# Varying a minibinder against a Streptomyces anti-sigma factor

The target is an anti-sigma factor from Streptomyces.

Target sequence: MPEPAEPPEPEPADETSADPERRALPADAAAMWLVRASGELDLDTVGALREELEEAAARYPVVILDLSLVDFGDSSFLNFLIRVRATTRLRLVAPTEPLRQLFALTGTDTVLDVYDTIGEAIDAG

Starting binder sequence: SPAAERRIAELEKEARRIRINMENLKERYEAGKQFVLNSVLSEEEKKMALDRMKENAPKKMVESKARLEEIKAEIAALQ

Structure prediction before any mutation:
């Protein structure tokens, strides 16, 4: 009897991987794009991120946004996230405590898809 | 000691921020409500968010009061 071939097992992304590797997602991630944000995000400072997220949303059915380095976000930033969510499957990763409080205050934690790690956001399908 | 004085100053700054947030909670809640109502969320999603806001606001108040008591106790222990 022939031995069954061992299927390749996908491995989750390493959370400690260097930043250059986030753009080389696995092949099944052709439907996904990873964006990293940082700093304080409000109406005056969100412009470059908005352009990147809007471009990604137009090209990819899933956009993963890493929020682990975002120190602050206001209602303008939250409104922007909700608008992007309407055009792509937006997966948020590791929001900081100030952002978690903003989501809770507005109840938008019920509609935003939040993950603890990039790997978990990728694995959600 | 200088370390204790620095810690007390940090705790007092945190307490002031918490009290300000608590004093403004009604206004922040109403602003959040208007944010949700004016958003592009579906009507079902708006209801979910508004219901969650009603659940979360009392919890935040309880948490804030508890933290202020912890700060008061820690300051007393450092004096």

All structures and binding effects described here are computed predictions, not laboratory measurements.

## 1. Leu41→Phe

Leu41, in the loop between the binder's first and second helices, rests against target Ile82. What happens when it becomes an aromatic phenylalanine?

Result: Predicted affinity is lower than for the parent, meaning the best design so far, here the starting sequence. The variant cannot be placed reliably on the target. The ring may fit poorly where a branched side chain sits comfortably, and Leu41 stays.

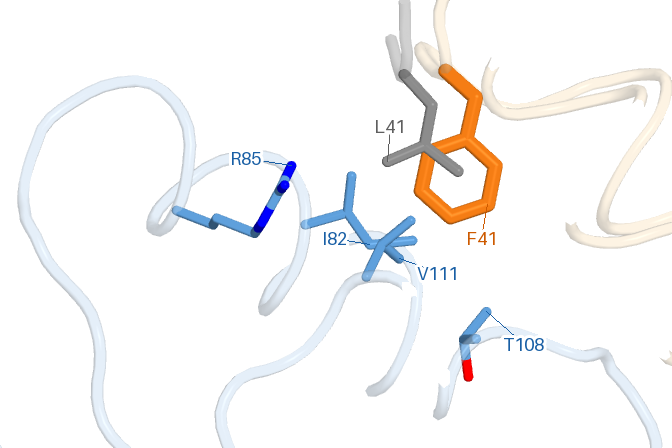
Leu41→Phe, with the old side chain in gray, the new one in orange, and target Ile82, Arg85, Thr108 and Val111 in blue. Dashes in these pictures mark polar contacts in a single prediction; the text follows the consensus of the predictions, so the two can differ.

## 2. Phe35→Ala

Phe35, on the binder's first helix, lies against target Ser75, Leu78, Asn79, Ile82 and Thr106. What does trimming it to alanine do?

Result: The mutation is predicted to diminish binding, and the modelled complex becomes uncertain. A methyl group probably cannot cover the broad patch that the ring buries.

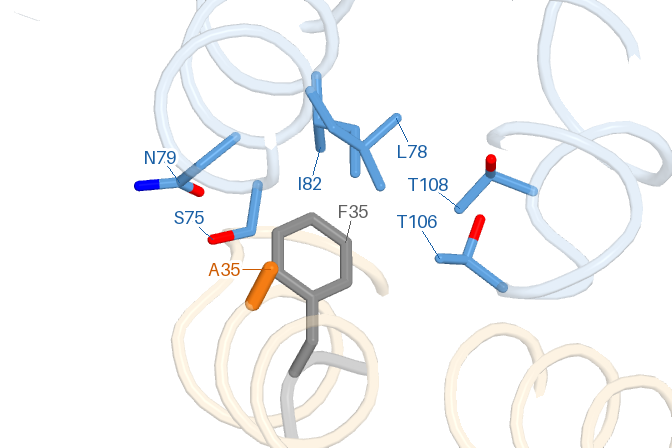
Phe35→Ala among target Ser75, Leu78, Asn79, Ile82 and Thr106.

## 3. Val36→Gln

The next binder residue, Val36, touches target Thr106. How does a longer, polar glutamine compare?

Result: Predicted affinity is about the same, so the parent stands. Gln36 forms a hydrogen bond to the backbone of target Thr106, which may only repay the loss of valine's packing and the cost of taking an amide out of water.

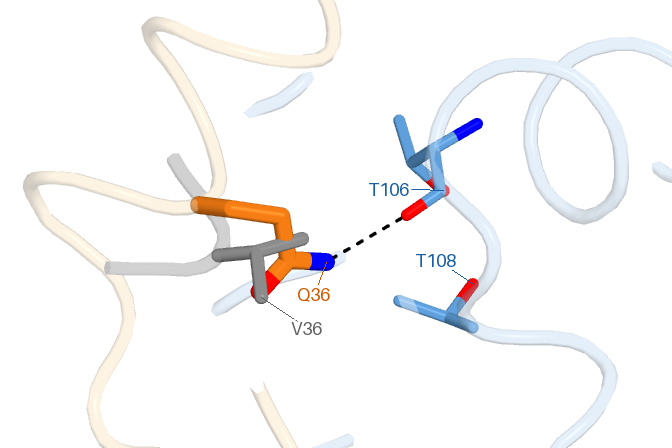
Val36→Gln beside target Thr106 and Thr108.

## 4. Lys60→Arg

Lys60, on the binder's second helix, has no consistent contact with the target. Does arginine, with its broader charged tip, behave differently?

Result: Predicted binding is essentially unchanged. Arg60 only grazes target Leu105, apparently too lightly to matter, and the mutation is not kept.

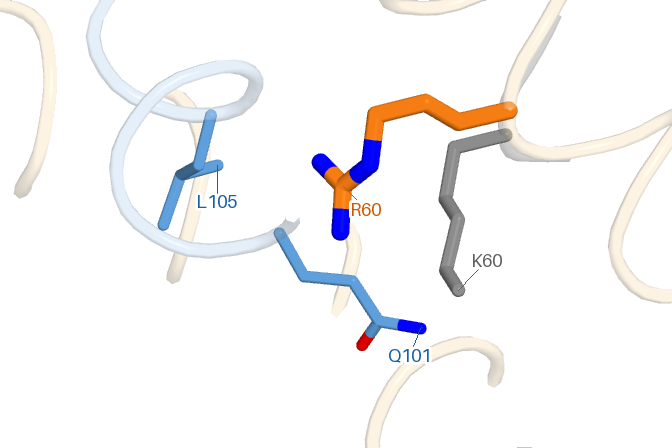
Lys60→Arg near target Gln101 and Leu105.

## 5. Phe35→Asn

Binder Phe35 covers both polar target residues, such as Ser75 and Asn79, and the nonpolar Leu78 and Ile82. How does asparagine suit this mixed patch?

Result: Predicted affinity is far lower, and no dependable binding arrangement emerges. Taken with the alanine variant, this suggests that the patch needs a large hydrophobic partner, and that burying a polar amide adds a further cost.

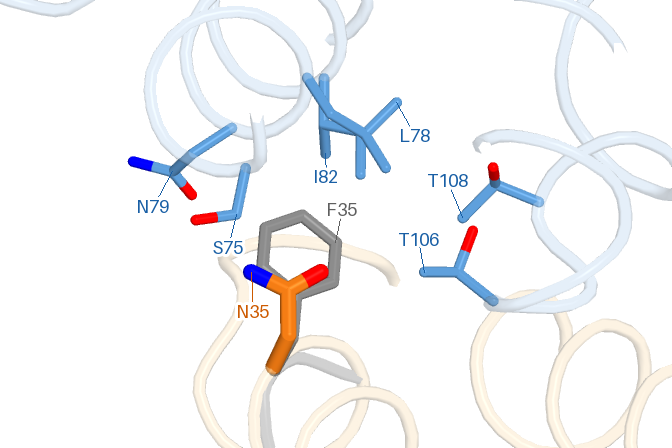
Phe35→Asn overlaid on the parent's pose, with target Ser75, Leu78, Asn79, Ile82 and Thr106.

## 6. Leu41→Trp

What if Leu41, the binder loop residue touching target Ile82, becomes tryptophan?

Result: This is predicted to diminish binding greatly, and it leaves the binder's placement in doubt. Tryptophan is larger than phenylalanine and fares worse, which points to limited room at this position.

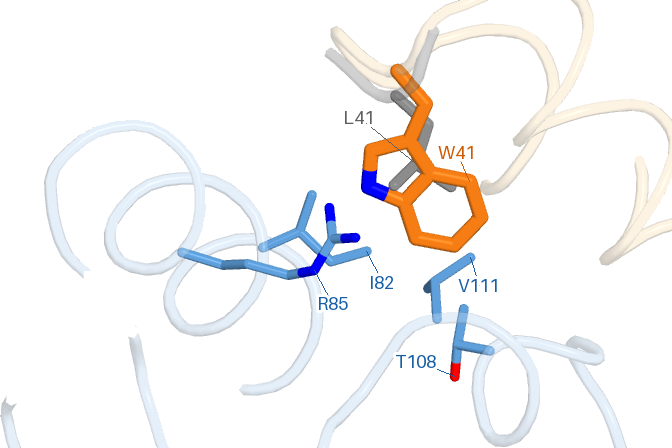
Leu41→Trp superimposed on the parent's pose, with target Ile82, Arg85, Thr108 and Val111.

## 7. Arg52→Lys

Arg52, on the binder's second helix, lies over target Gly107 and Thr110 and forms a salt bridge with Asp109. What follows from swapping it for lysine?

Result: Predicted affinity holds about level, and the parent keeps arginine. Lys52 touches all three target residues, though without the salt bridge. A long, positive side chain near the aspartate seems to be sufficient.

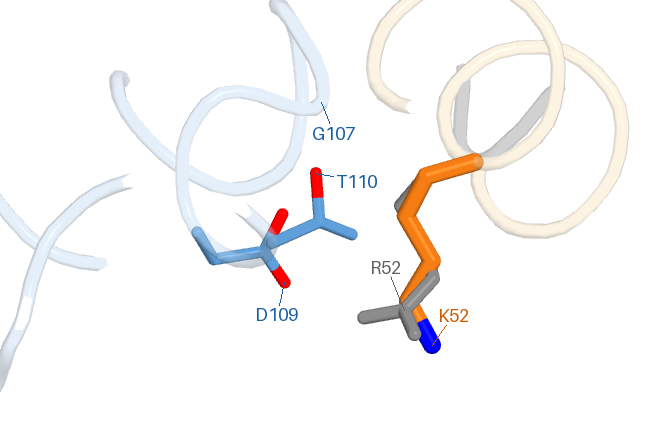
Arg52→Lys with target Gly107, Asp109 and Thr110.

## 8. Met48→Thr

One turn earlier on that binder helix, Met48 leans on target Thr110. How does a threonine fare in its place?

Result: The variant has lower predicted affinity and no trustworthy bound structure. Short and branched near the backbone, threonine may fail to reach the target, and it is also generally less suited to helices.

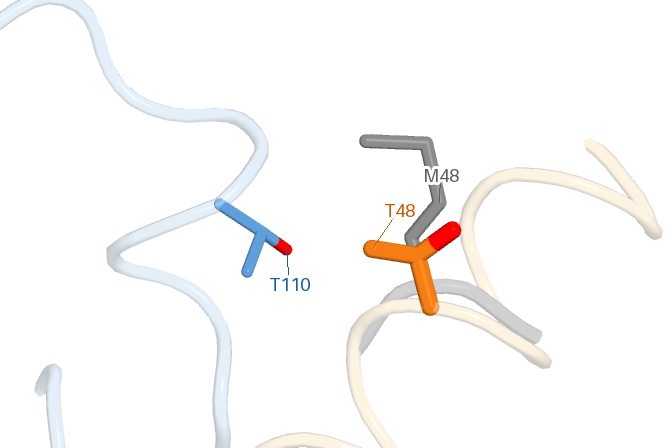
Met48→Thr next to target Thr110.

## 9. Met48→His

Histidine offers a polar ring in place of a flexible, nonpolar chain. What does it do where binder Met48 meets target Thr110?

Result: A large drop in binding is predicted, and the variant's position on the target is unresolved. Both replacements tried here are more polar and less pliable than methionine, so the contact probably depends on an adaptable hydrophobic chain.

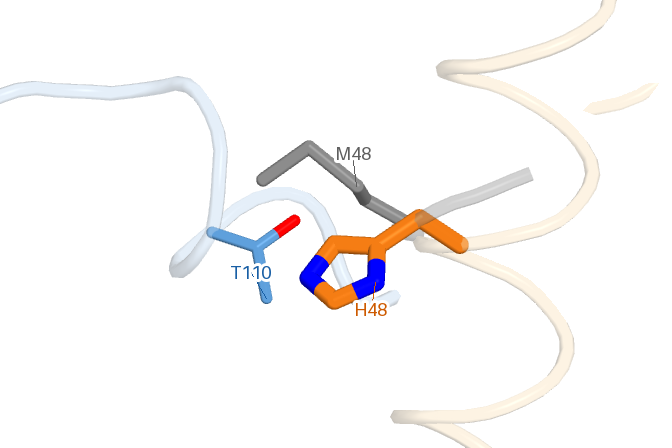
Met48→His next to target Thr110.

## 10. Arg52→Gln

Binder Arg52 pairs with target Asp109 while touching Gly107 and Thr110. What is the effect of an uncharged glutamine?

Result: Predicted affinity is lower, with a complex too uncertain to read contacts from. Since lysine is tolerated, the likely cause is the loss of positive charge, perhaps along with the shorter reach.

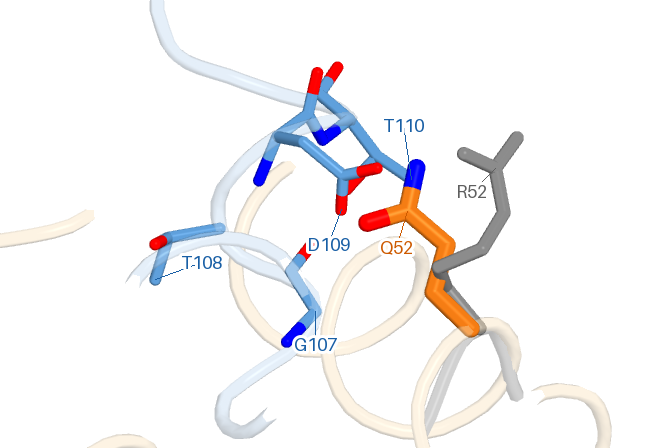
Arg52→Gln overlaid on the parent's pose, with target Gly107, Thr108, Asp109 and Thr110.

## 11. Ile20→Tyr

Ile20 sits on the binder's first helix and makes no lasting contact with the target. Does a tyrosine there matter?

Result: The mutation is predicted to boost binding, and this variant becomes the parent. Tyr20 does not engage the target either, so the contacts do not explain the gain.

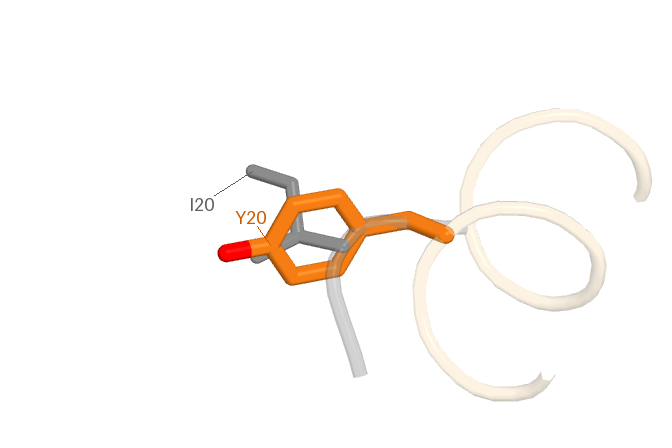
Ile20→Tyr, with no target residue near enough to be drawn.

## 12. Met53→Ala

Met53, on the binder's second helix, contacts target Thr106. What comes of shortening it to alanine?

Result: Predicted affinity is higher, and Ala53 joins Tyr20 in the parent. Alanine still touches target Thr106, although binder Leu41 loses a contact that it makes with target Val111 in the previous parent. A small, helix-favoring residue may let the two surfaces settle together more easily.

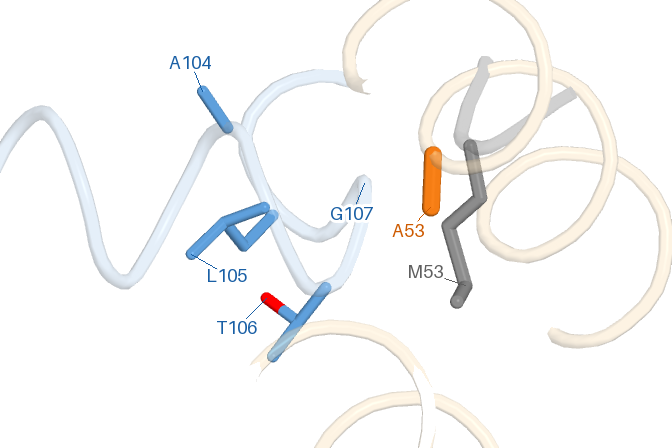
Met53→Ala facing target Ala104, Leu105, Thr106 and Gly107.

## 13. Glu45→Lys

Glu45, early in the binder's second helix, forms a salt bridge with target Arg85 and touches Val111. How does the design respond to reversing its charge?

Result: The reversal is predicted to diminish binding sharply, and no convincing complex is found. Lysine presumably replaces the attraction to target Arg85 with repulsion. Glu45 stays.

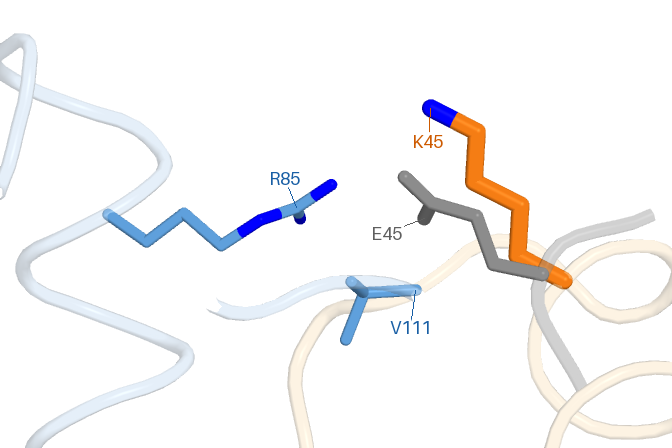
Glu45→Lys superimposed on the parent's pose, with target Arg85 and Val111.

## 14. Lys60→Leu

In the current parent, binder Lys60 just brushes target Gln101. What happens with a nonpolar leucine here?

Result: Predicted affinity is much higher, and Leu60 is carried forward. It nestles against target Gln101 and Leu105. Elsewhere, binder Arg28 gains a hydrogen bond to target Gln101, while binder Phe35 and Leu41 regain contact with target Thr106 and Val111, respectively. As arginine makes little difference at this position, hydrophobic packing is the likely benefit, and it may help seat the whole interface.

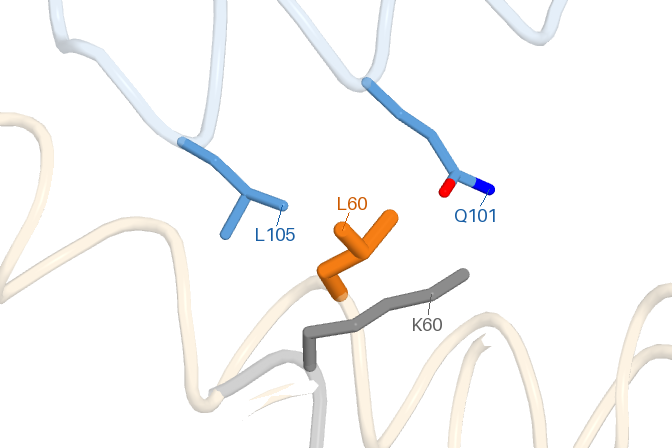
Lys60→Leu with target Gln101 and Leu105.

## 15. Val36→Tyr

Binder Val36 still rests on target Thr106. What does the ring and hydroxyl of tyrosine change?

Result: Predicted affinity falls steeply, so valine remains. Tyr36 hydrogen-bonds to the backbone of target Thr106 and presses against Thr106 and Thr108, but binder Phe35 loses its own contact with Thr106. The rigid ring may crowd its neighbor in a way that flexible glutamine does not. New contacts at one position need not help the interface as a whole.

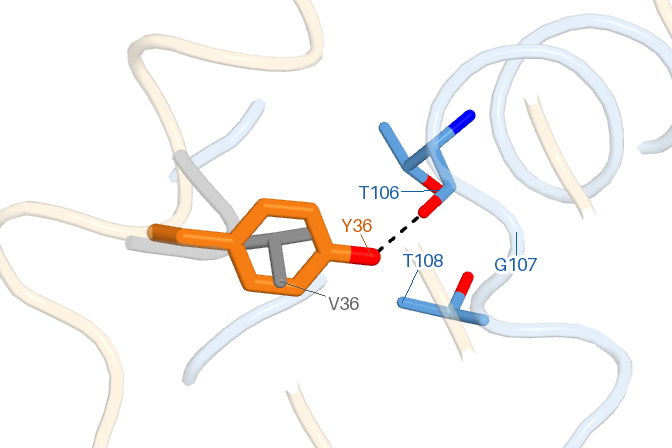
Val36→Tyr beside target Thr106, Gly107 and Thr108.

## 16. Asn21→Ser

Asn21, on the binder's first helix, makes glancing contact with target Gln101. How does the smaller serine compare?

Result: Little change in binding is predicted, and the parent is retained. Ser21 has no regular contact with the target, suggesting that asparagine's light touch contributes little.

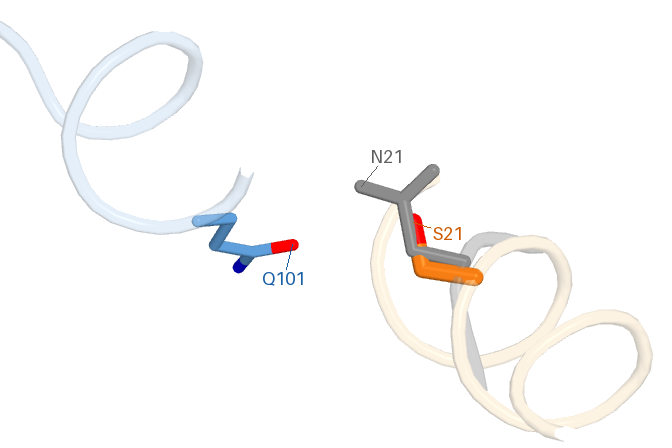
Asn21→Ser near target Gln101.

## 17. Tyr20→Ile

Binder Tyr20 has no stable partner on the target. What happens if it reverts to isoleucine now that Ala53 and Leu60 are present?

Result: Predicted affinity is about the same, so Tyr20 stays. Ile20 likewise stays clear of the target. The earlier advantage of tyrosine is not evident in this background, and the contacts do not say why.

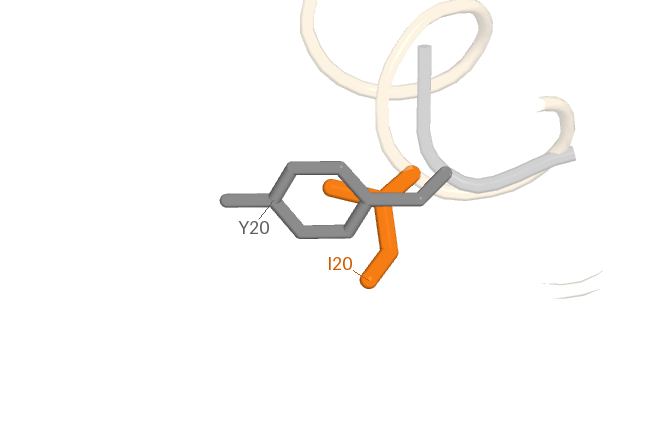
Tyr20→Ile, with no target residue close enough to be shown.

## The best design and what the predictions favor

The best design carries Ile20→Tyr, Met53→Ala and Lys60→Leu, and its predicted affinity is far higher than that of the starting binder. Its interface is modelled with confidence.

Final binder sequence: SPAAERRIAELEKEARRIRYNMENLKERYEAGKQFVLNSVLSEEEKKMALDRAKENAPKLMVESKARLEEIKAEIAALQ

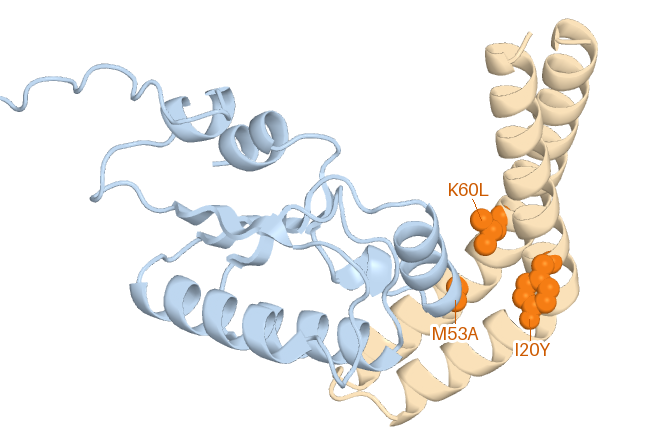
The whole final complex, with the target in pale blue, the binder in pale orange and the side chains that differ from the start as orange spheres.

The predictions favor hydrophobic side chains sized to their sites. On the binder, these are the aromatic Phe35 over the target patch around Leu78 and Ile82, Leu41 against target Ile82 and Val111, the flexible Met48 on target Thr110, and Leu60 against target Gln101 and Leu105. Near target Thr106, modest size is preferred: alanine at binder position 53, and valine or glutamine at 36.

They also favor complementary charges, with the acidic binder Glu45 facing target Arg85, and arginine or lysine at binder position 52 facing target Asp109. Binder positions 20 and 21 appear to tolerate the alternatives tried in the final background.

By these predictions, a binder should avoid aromatic bulk at 36 and 41, small or polar residues at 35, shorter polar residues at 48, a positive charge at 45 or 60, and loss of the positive charge at 52.